# Minibinder substitutions against a UbiC transcription regulator-associated domain

The target is the UbiC transcription regulator-associated domain-containing protein from *Dactylosporangium sucinum*.

Target sequence: MARPPITKSIELTSFSDDMRRRGLQPGSHLRTAESLPAGAAVGFALGLSPAQEVVHLERVRTADGVPMCVEHSYLSVPGLLDQPLDGSLYDLLRDRYHIRLVRAEQSIRATVLDQETAALLEVPPFSPALLVERTTYDQRDRPVERAISTYRGDRYAFEIEVVRPSTED

Starting binder sequence: MKSLKEKLSERAAELFEKWKEAPLEDQPDYLVMIAVTLALRDMADEEAVTNEDAVERMEREGVTIHARRYEGDEGTISITKS

All structures and outcomes here are computed predictions, and none comes from a binding experiment.

## Mutant 1: H66K

The template, meaning the best design so far, is initially the starting binder. Its strand residue H66 grazes target Q106 and S107. What happens with lysine here?

Result: The mutant is inferior by the score and is set aside. K66 touches the same pair just as lightly, so the contacts do not explain the drop.

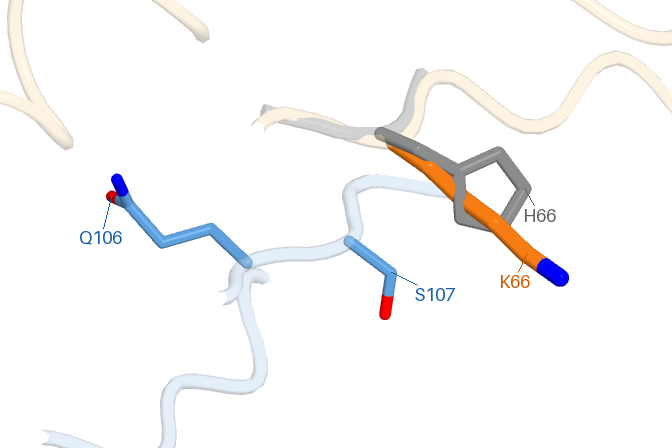
H66K beside target Q106 and S107, with the old side chain in gray, the new one in orange and target residues in blue. Each close-up shows one of several predicted models, with close polar atoms joined by dashes; the text follows the consensus of the predictions, so the two can differ.

## Mutant 2: Q27Y/E47P

Binder Q27, in helix 2, hydrogen-bonds to target Q106, while loop residue E47 has no lasting target contact. How do tyrosine and proline fare?

Result: A much weaker binder is expected, and the template stays. Y27 lies against target A104 and Q106 without the hydrogen bond, and P47 makes no stable contact. The ring may be too bulky, or proline may strain the loop.

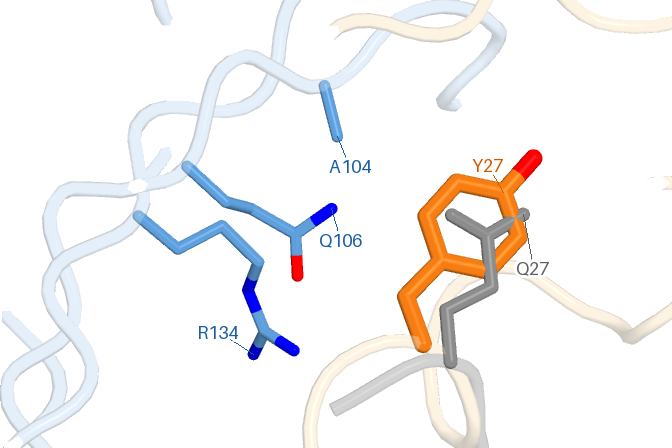
Q27Y with target A104, Q106 and R134.

## Mutant 3: E56Q

Binder E56, in helix 3, rests against target P128. Does its charge matter?

Result: The score is essentially unchanged, so the template is retained. Q56 keeps the contact, which probably depends on shape more than charge.

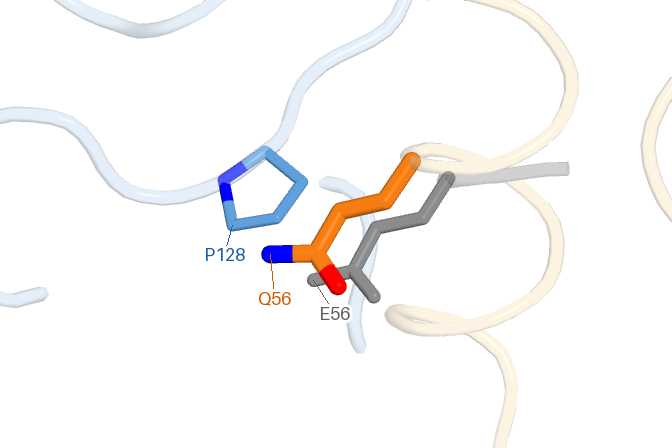
E56Q with target P128.

## Mutant 4: E46R/Y70L

Binder E46 sits in a loop without steady target contact, and strand residue Y70 leans on target R103. What follows from a charge reversal and the removal of a ring?

Result: This mutant is far inferior by the score and is dropped. It cannot be placed reliably on the target, so there are no contacts to show which substitution is responsible.

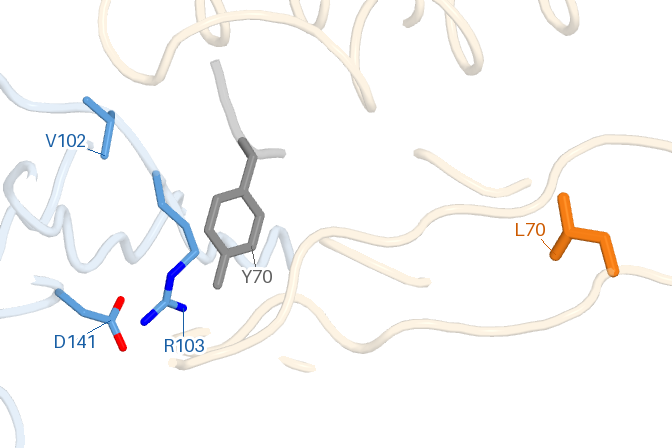
Y70L, laid onto the earlier design's pose, with target V102, R103 and D141.

## Mutant 5: D26E/E47R/H66N

Binder D26, in helix 2, forms a salt bridge with target R20. Binder E47 has no lasting contact, and H66 skims target Q106 and S107. How do the three substitutions act together?

Result: Predicted binding is much weaker, and the template stands. The binding geometry is too uncertain to explain the loss or assign it to one position.

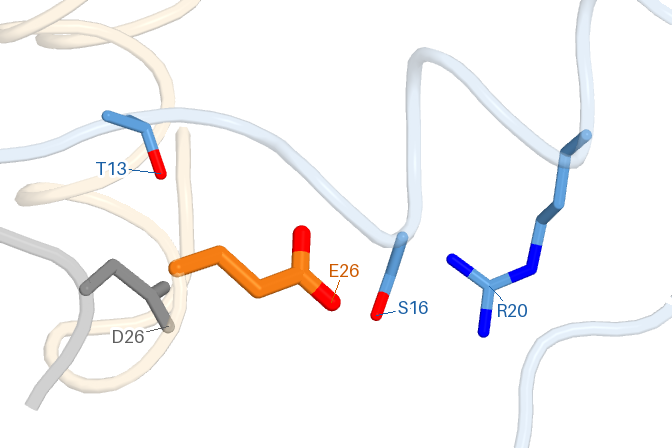
D26E with target T13, S16 and R20.

## Mutant 6: Q27L

Binder Q27 offers its amide to target Q106 in a hydrogen bond. What does a nonpolar side chain of similar size do?

Result: The mutant is expected to be a stronger binder and becomes the template. L27 gives up the hydrogen bond but nestles against target Q106, and binder V32, A35 and I65 gain contacts with target I108. Leucine may let helix 2 settle more snugly against this target strand.

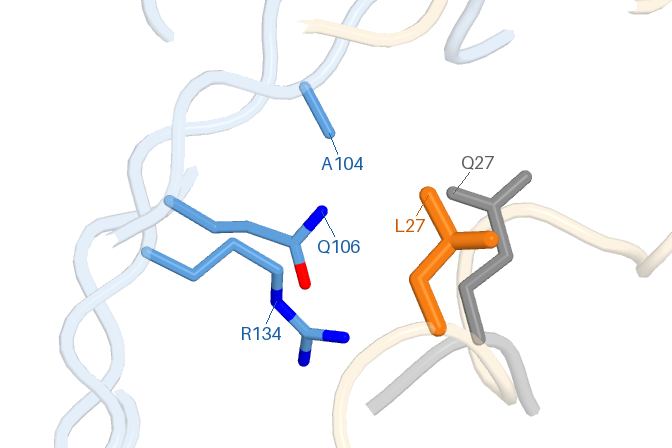
Q27L with target A104, Q106 and R134.

## Mutant 7: R69K

Binder R69 pairs with target A104 through a backbone hydrogen bond. Does the choice of basic side chain matter?

Result: The score hardly moves, and the template keeps arginine. K69 makes the same bond, as befits an interaction between main chains.

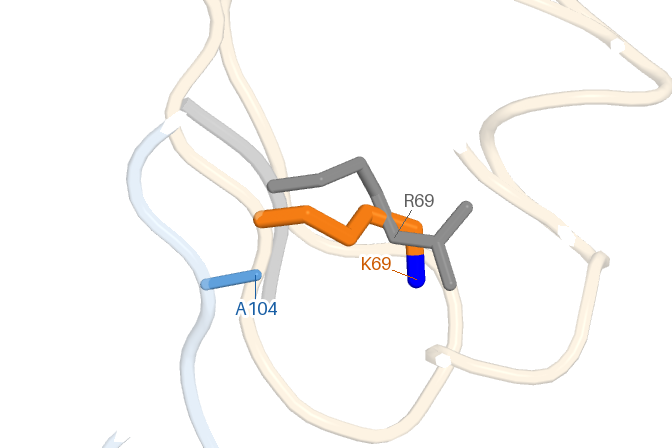
R69K with target A104.

## Mutant 8: P28D/M33A

In binder helix 2, P28 sits against target V132, R134 and Y151, and M33 against target L12 and F158. What comes of adding an acid and shortening the methionine?

Result: The pair is superior by the score and is carried forward. D28 keeps proline's contacts and adds a salt bridge to target R134 and a hydrogen bond to target Q106. Binder W19 and the L27 backbone also gain bonds to Q106, while A33 touches only target F158. The polar network plausibly outweighs D28's proximity to the acidic target E71, though this mutant cannot separate the two substitutions.

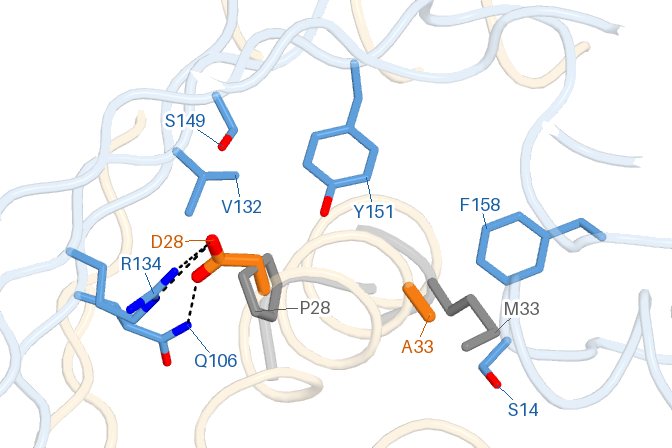
P28D/M33A with target S14, Q106, V132, R134, S149, Y151 and F158.

## Mutant 9: E52R/H66R/E71K

Binder E52, in helix 3, contacts target P128 and the like-charged D154. Binder H66 brushes target Q106 and S107, and the binder's loop residue E71 touches target V102. What is the effect of three basic residues?

Result: Weaker binding is expected, so none is kept. R52 touches only target P128, forming no salt bridge with D154, and R66 remains marginal. K71 adds a backbone bond to target V102, while binder V36 loses target Y156. The lost packing may contribute, but no single cause stands out.

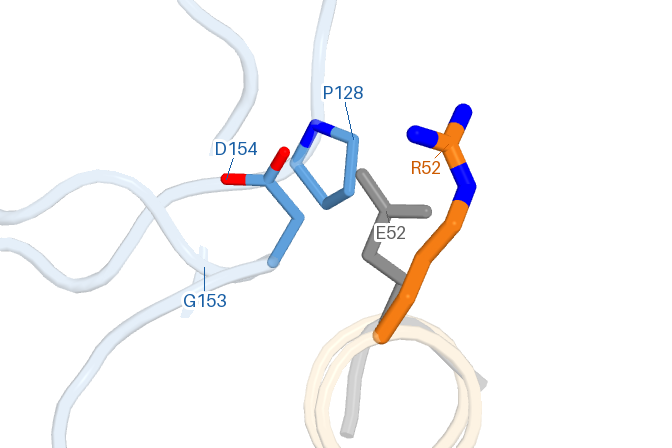
E52R with target P128, G153 and D154.

## Mutant 10: T37I

Binder T37, in helix 2, has no persistent target contact. How does the greasier isoleucine compare?

Result: Predicted binding is about equal, leaving the template as it is. I37 reaches target F158, and binder helix 1 picks up contacts with target I160, E161 and V163. These additions apparently contribute little.

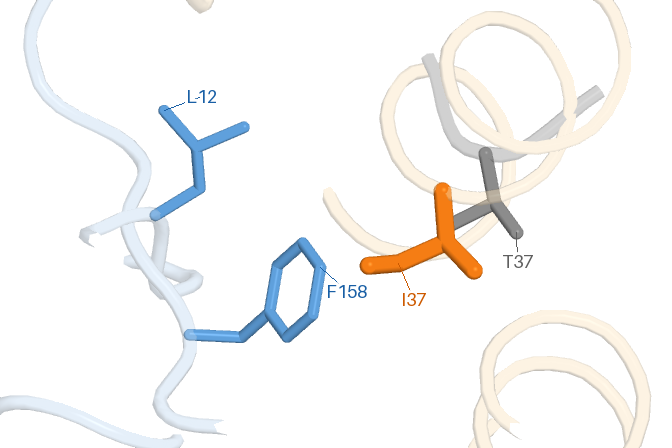
T37I with target L12 and F158.

## Mutant 11: D26M/Y70E/E71A

In the current template, binder D26 has no steady contact, Y70 lies against target R103, and binder E71 touches target V102. What happens when all three change?

Result: A stronger binder is predicted, and it becomes the template. M26 finds no stable partner, E70 only grazes target V102 and R103, and A71 makes a backbone hydrogen bond to V102. Tidier pairing at the strand's end might help, but mutant 9 has that bond too, so the gain is not clearly explained.

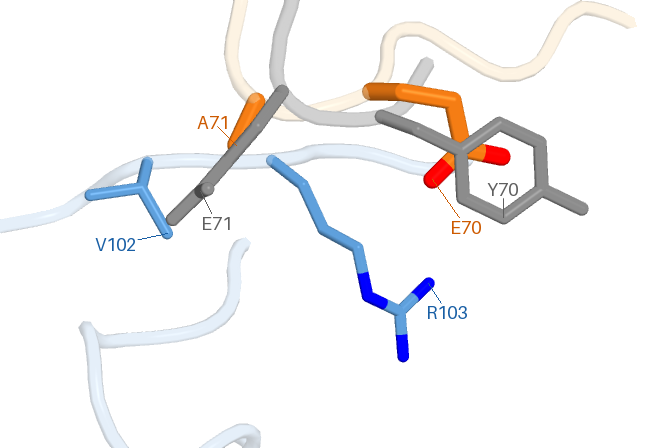
Y70E/E71A with target V102 and R103.

## Mutant 12: L27Q/E59A

Binder L27 presses against target Q106 and bonds to it through the backbone. E59, in binder helix 3, contacts target A110. How does restoring glutamine while trimming the glutamate turn out?

Result: By the score the mutant is inferior, and it is discarded. Q27 touches target Q106 and R134 without the backbone bond, and A59 scarcely reaches target A110. This fits the earlier preference for leucine, although the thinner contact at 59 may also count.

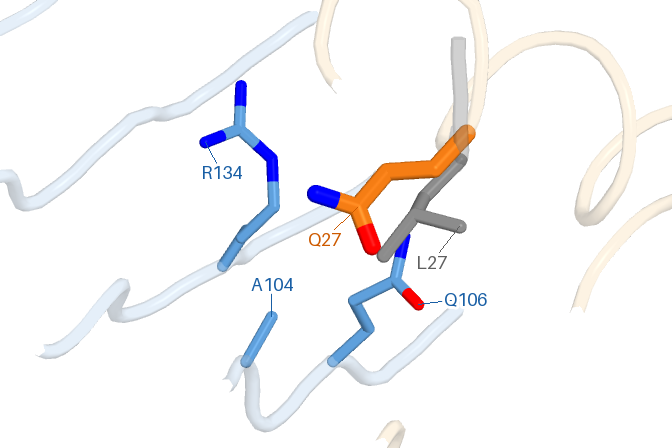
L27Q with target A104, Q106 and R134.

## Mutant 13: W19S/T37V/E47W

Binder W19, in helix 1, hydrogen-bonds to target Q106, whereas T37 and E47 have no regular partners. What do serine, valine and tryptophan do at these positions?

Result: The mutant is expected to bind much more weakly and is not adopted. V37 meets target F158 and W47 meets target P4, but both S19 and the L27 backbone lack the bonds to target Q106. Disruption around that glutamine is a likely cause, though W19S is not tested alone.

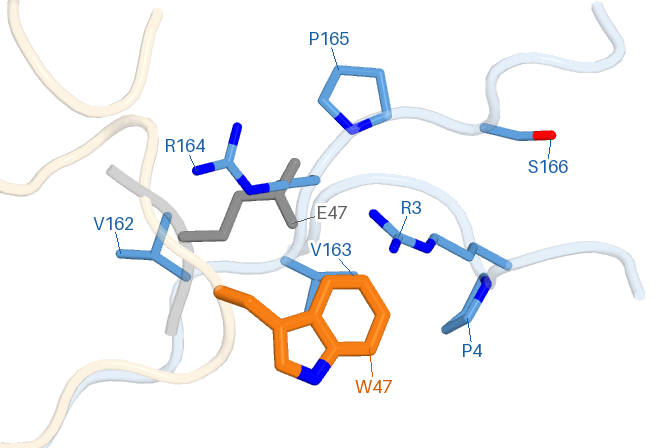
E47W with target R3, P4 and V162 through S166.

## Mutant 14: D28H/A33V

Binder D28 bonds to target Q106 and R134 while touching V132 and Y151. Binder A33 now has no steady contact. How are two larger side chains received?

Result: The score rates this mutant far inferior, so the template holds. H28 keeps the packing and hydrogen-bonds to target R134, but the salt bridge is gone, as are the bonds from binder positions 27 and 28 to target Q106. V33 just skims target T13 and S14. Losing the carboxylate probably matters, although valine could share the cost.

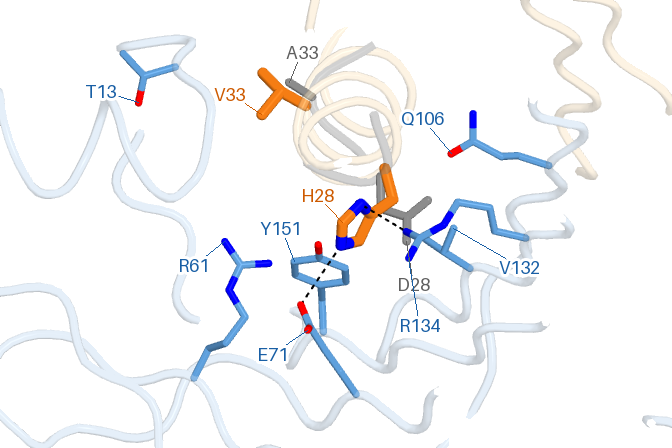
D28H/A33V with target T13, R61, E71, Q106, V132, R134 and Y151.

## Mutant 15: D28P

Binder D28 links target Q106 and R134 while lying near the like-charged target E71. What does the original proline do, with binder A33 left in place?

Result: Expected binding is far weaker, and aspartate stays. P28 still fits against target V132, R134 and Y151, but the salt bridge disappears, along with the bonds to target Q106 from binder positions 19, 27 and 28. This lone substitution shows that aspartate matters in this template, probably by organizing the whole polar network.

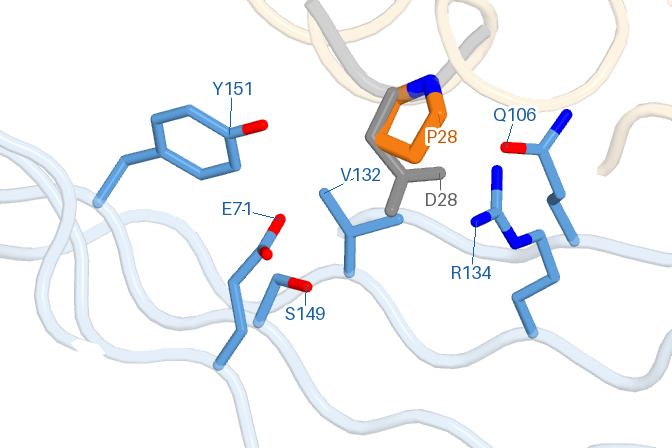
D28P with target E71, Q106, V132, R134, S149 and Y151.

## Mutant 16: E52Q/E59L

In binder helix 3, E52 touches target P128 and the acidic D154, and E59 touches target A110. What does removing both charges do?

Result: The mutant is level with the template by the score and does not replace it. Q52 avoids the like-charge pairing and adds a backbone bond to target G153, while L59 reaches target A110 and T111. Neither acid seems essential, though opposing effects could cancel.

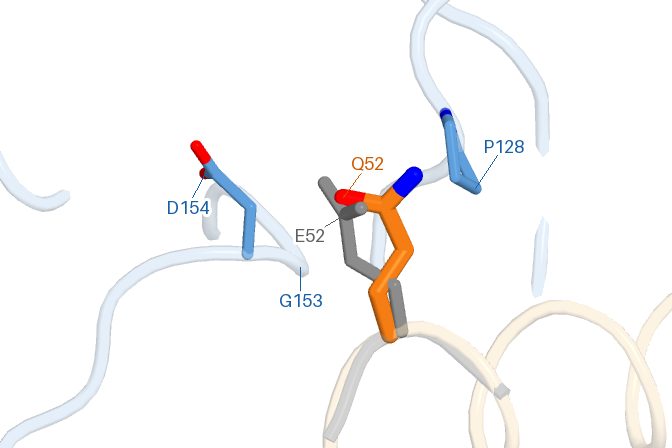
E52Q with target P128, G153 and D154.

## Mutant 17: L31W/E59D/R68K

Binder L31, in helix 2, lies against target Q106 and I108. Binder E59 contacts target A110, and strand residue R68 forms a salt bridge with target E105, close to the like-charged R103. How do one large and two conservative substitutions combine?

Result: A far weaker binder is predicted, and the template is kept. W31 and D59 retain their neighbors, but K68 touches target E105 without a salt bridge, and binder L27 loses its backbone bond to target Q106. Crowding by tryptophan and the missing bridge are both plausible causes.

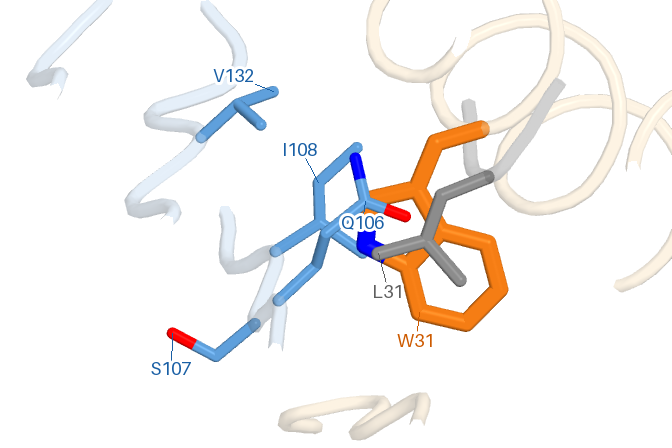
L31W with target Q106, S107, I108 and V132.

## The final design

The best design is mutant 11, which carries D26M/Q27L/P28D/M33A/Y70E/E71A relative to the start. It is far superior to the starting binder by the score, and its interface is predicted with confidence.

Final binder sequence: MKSLKEKLSERAAELFEKWKEAPLEMLDDYLVAIAVTLALRDMADEEAVTNEDAVERMEREGVTIHARREAGDEGTISITKS

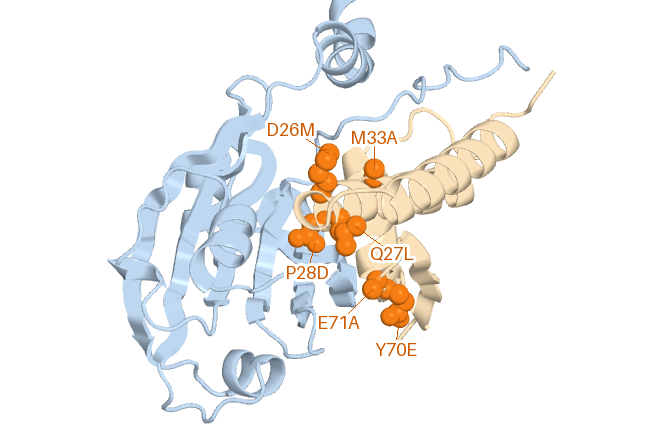
The whole final complex, with the target in pale blue, the binder in pale orange and side chains that differ from the start as orange spheres.

## What this target wants from a binder

The predictions favor a polar network around target Q106 and R134. Aspartate at binder position 28 bonds to both, and binder W19 and the L27 backbone also engage Q106. Leucine is preferred to glutamine at 27. Nearby, binder D29 bonds to target R61 and Y151.

Nonpolar side chains surround this network in the model. Binder L24 meets target Y90, L101 and V102; binder L31, V32, A35 and I65 cover target I108; binder V36 meets target Y156 and F158; and binder V55 and M58 share target L130. Binder positions 65, 67, 69 and 71 pair with the target strand from I108 to V102 through the backbone, while binder R68 bridges to target E105. Most of these contacts are not tested individually.

The predictions are largely indifferent to the binder substitutions T37I, E56Q, R69K and E52Q/E59L. They disfavor proline at 28 and lysine at 66. With less certainty, because other substitutions come along, they also argue against histidine at 28, large aromatic rings at 27 or 31, and removing the tryptophan at 19.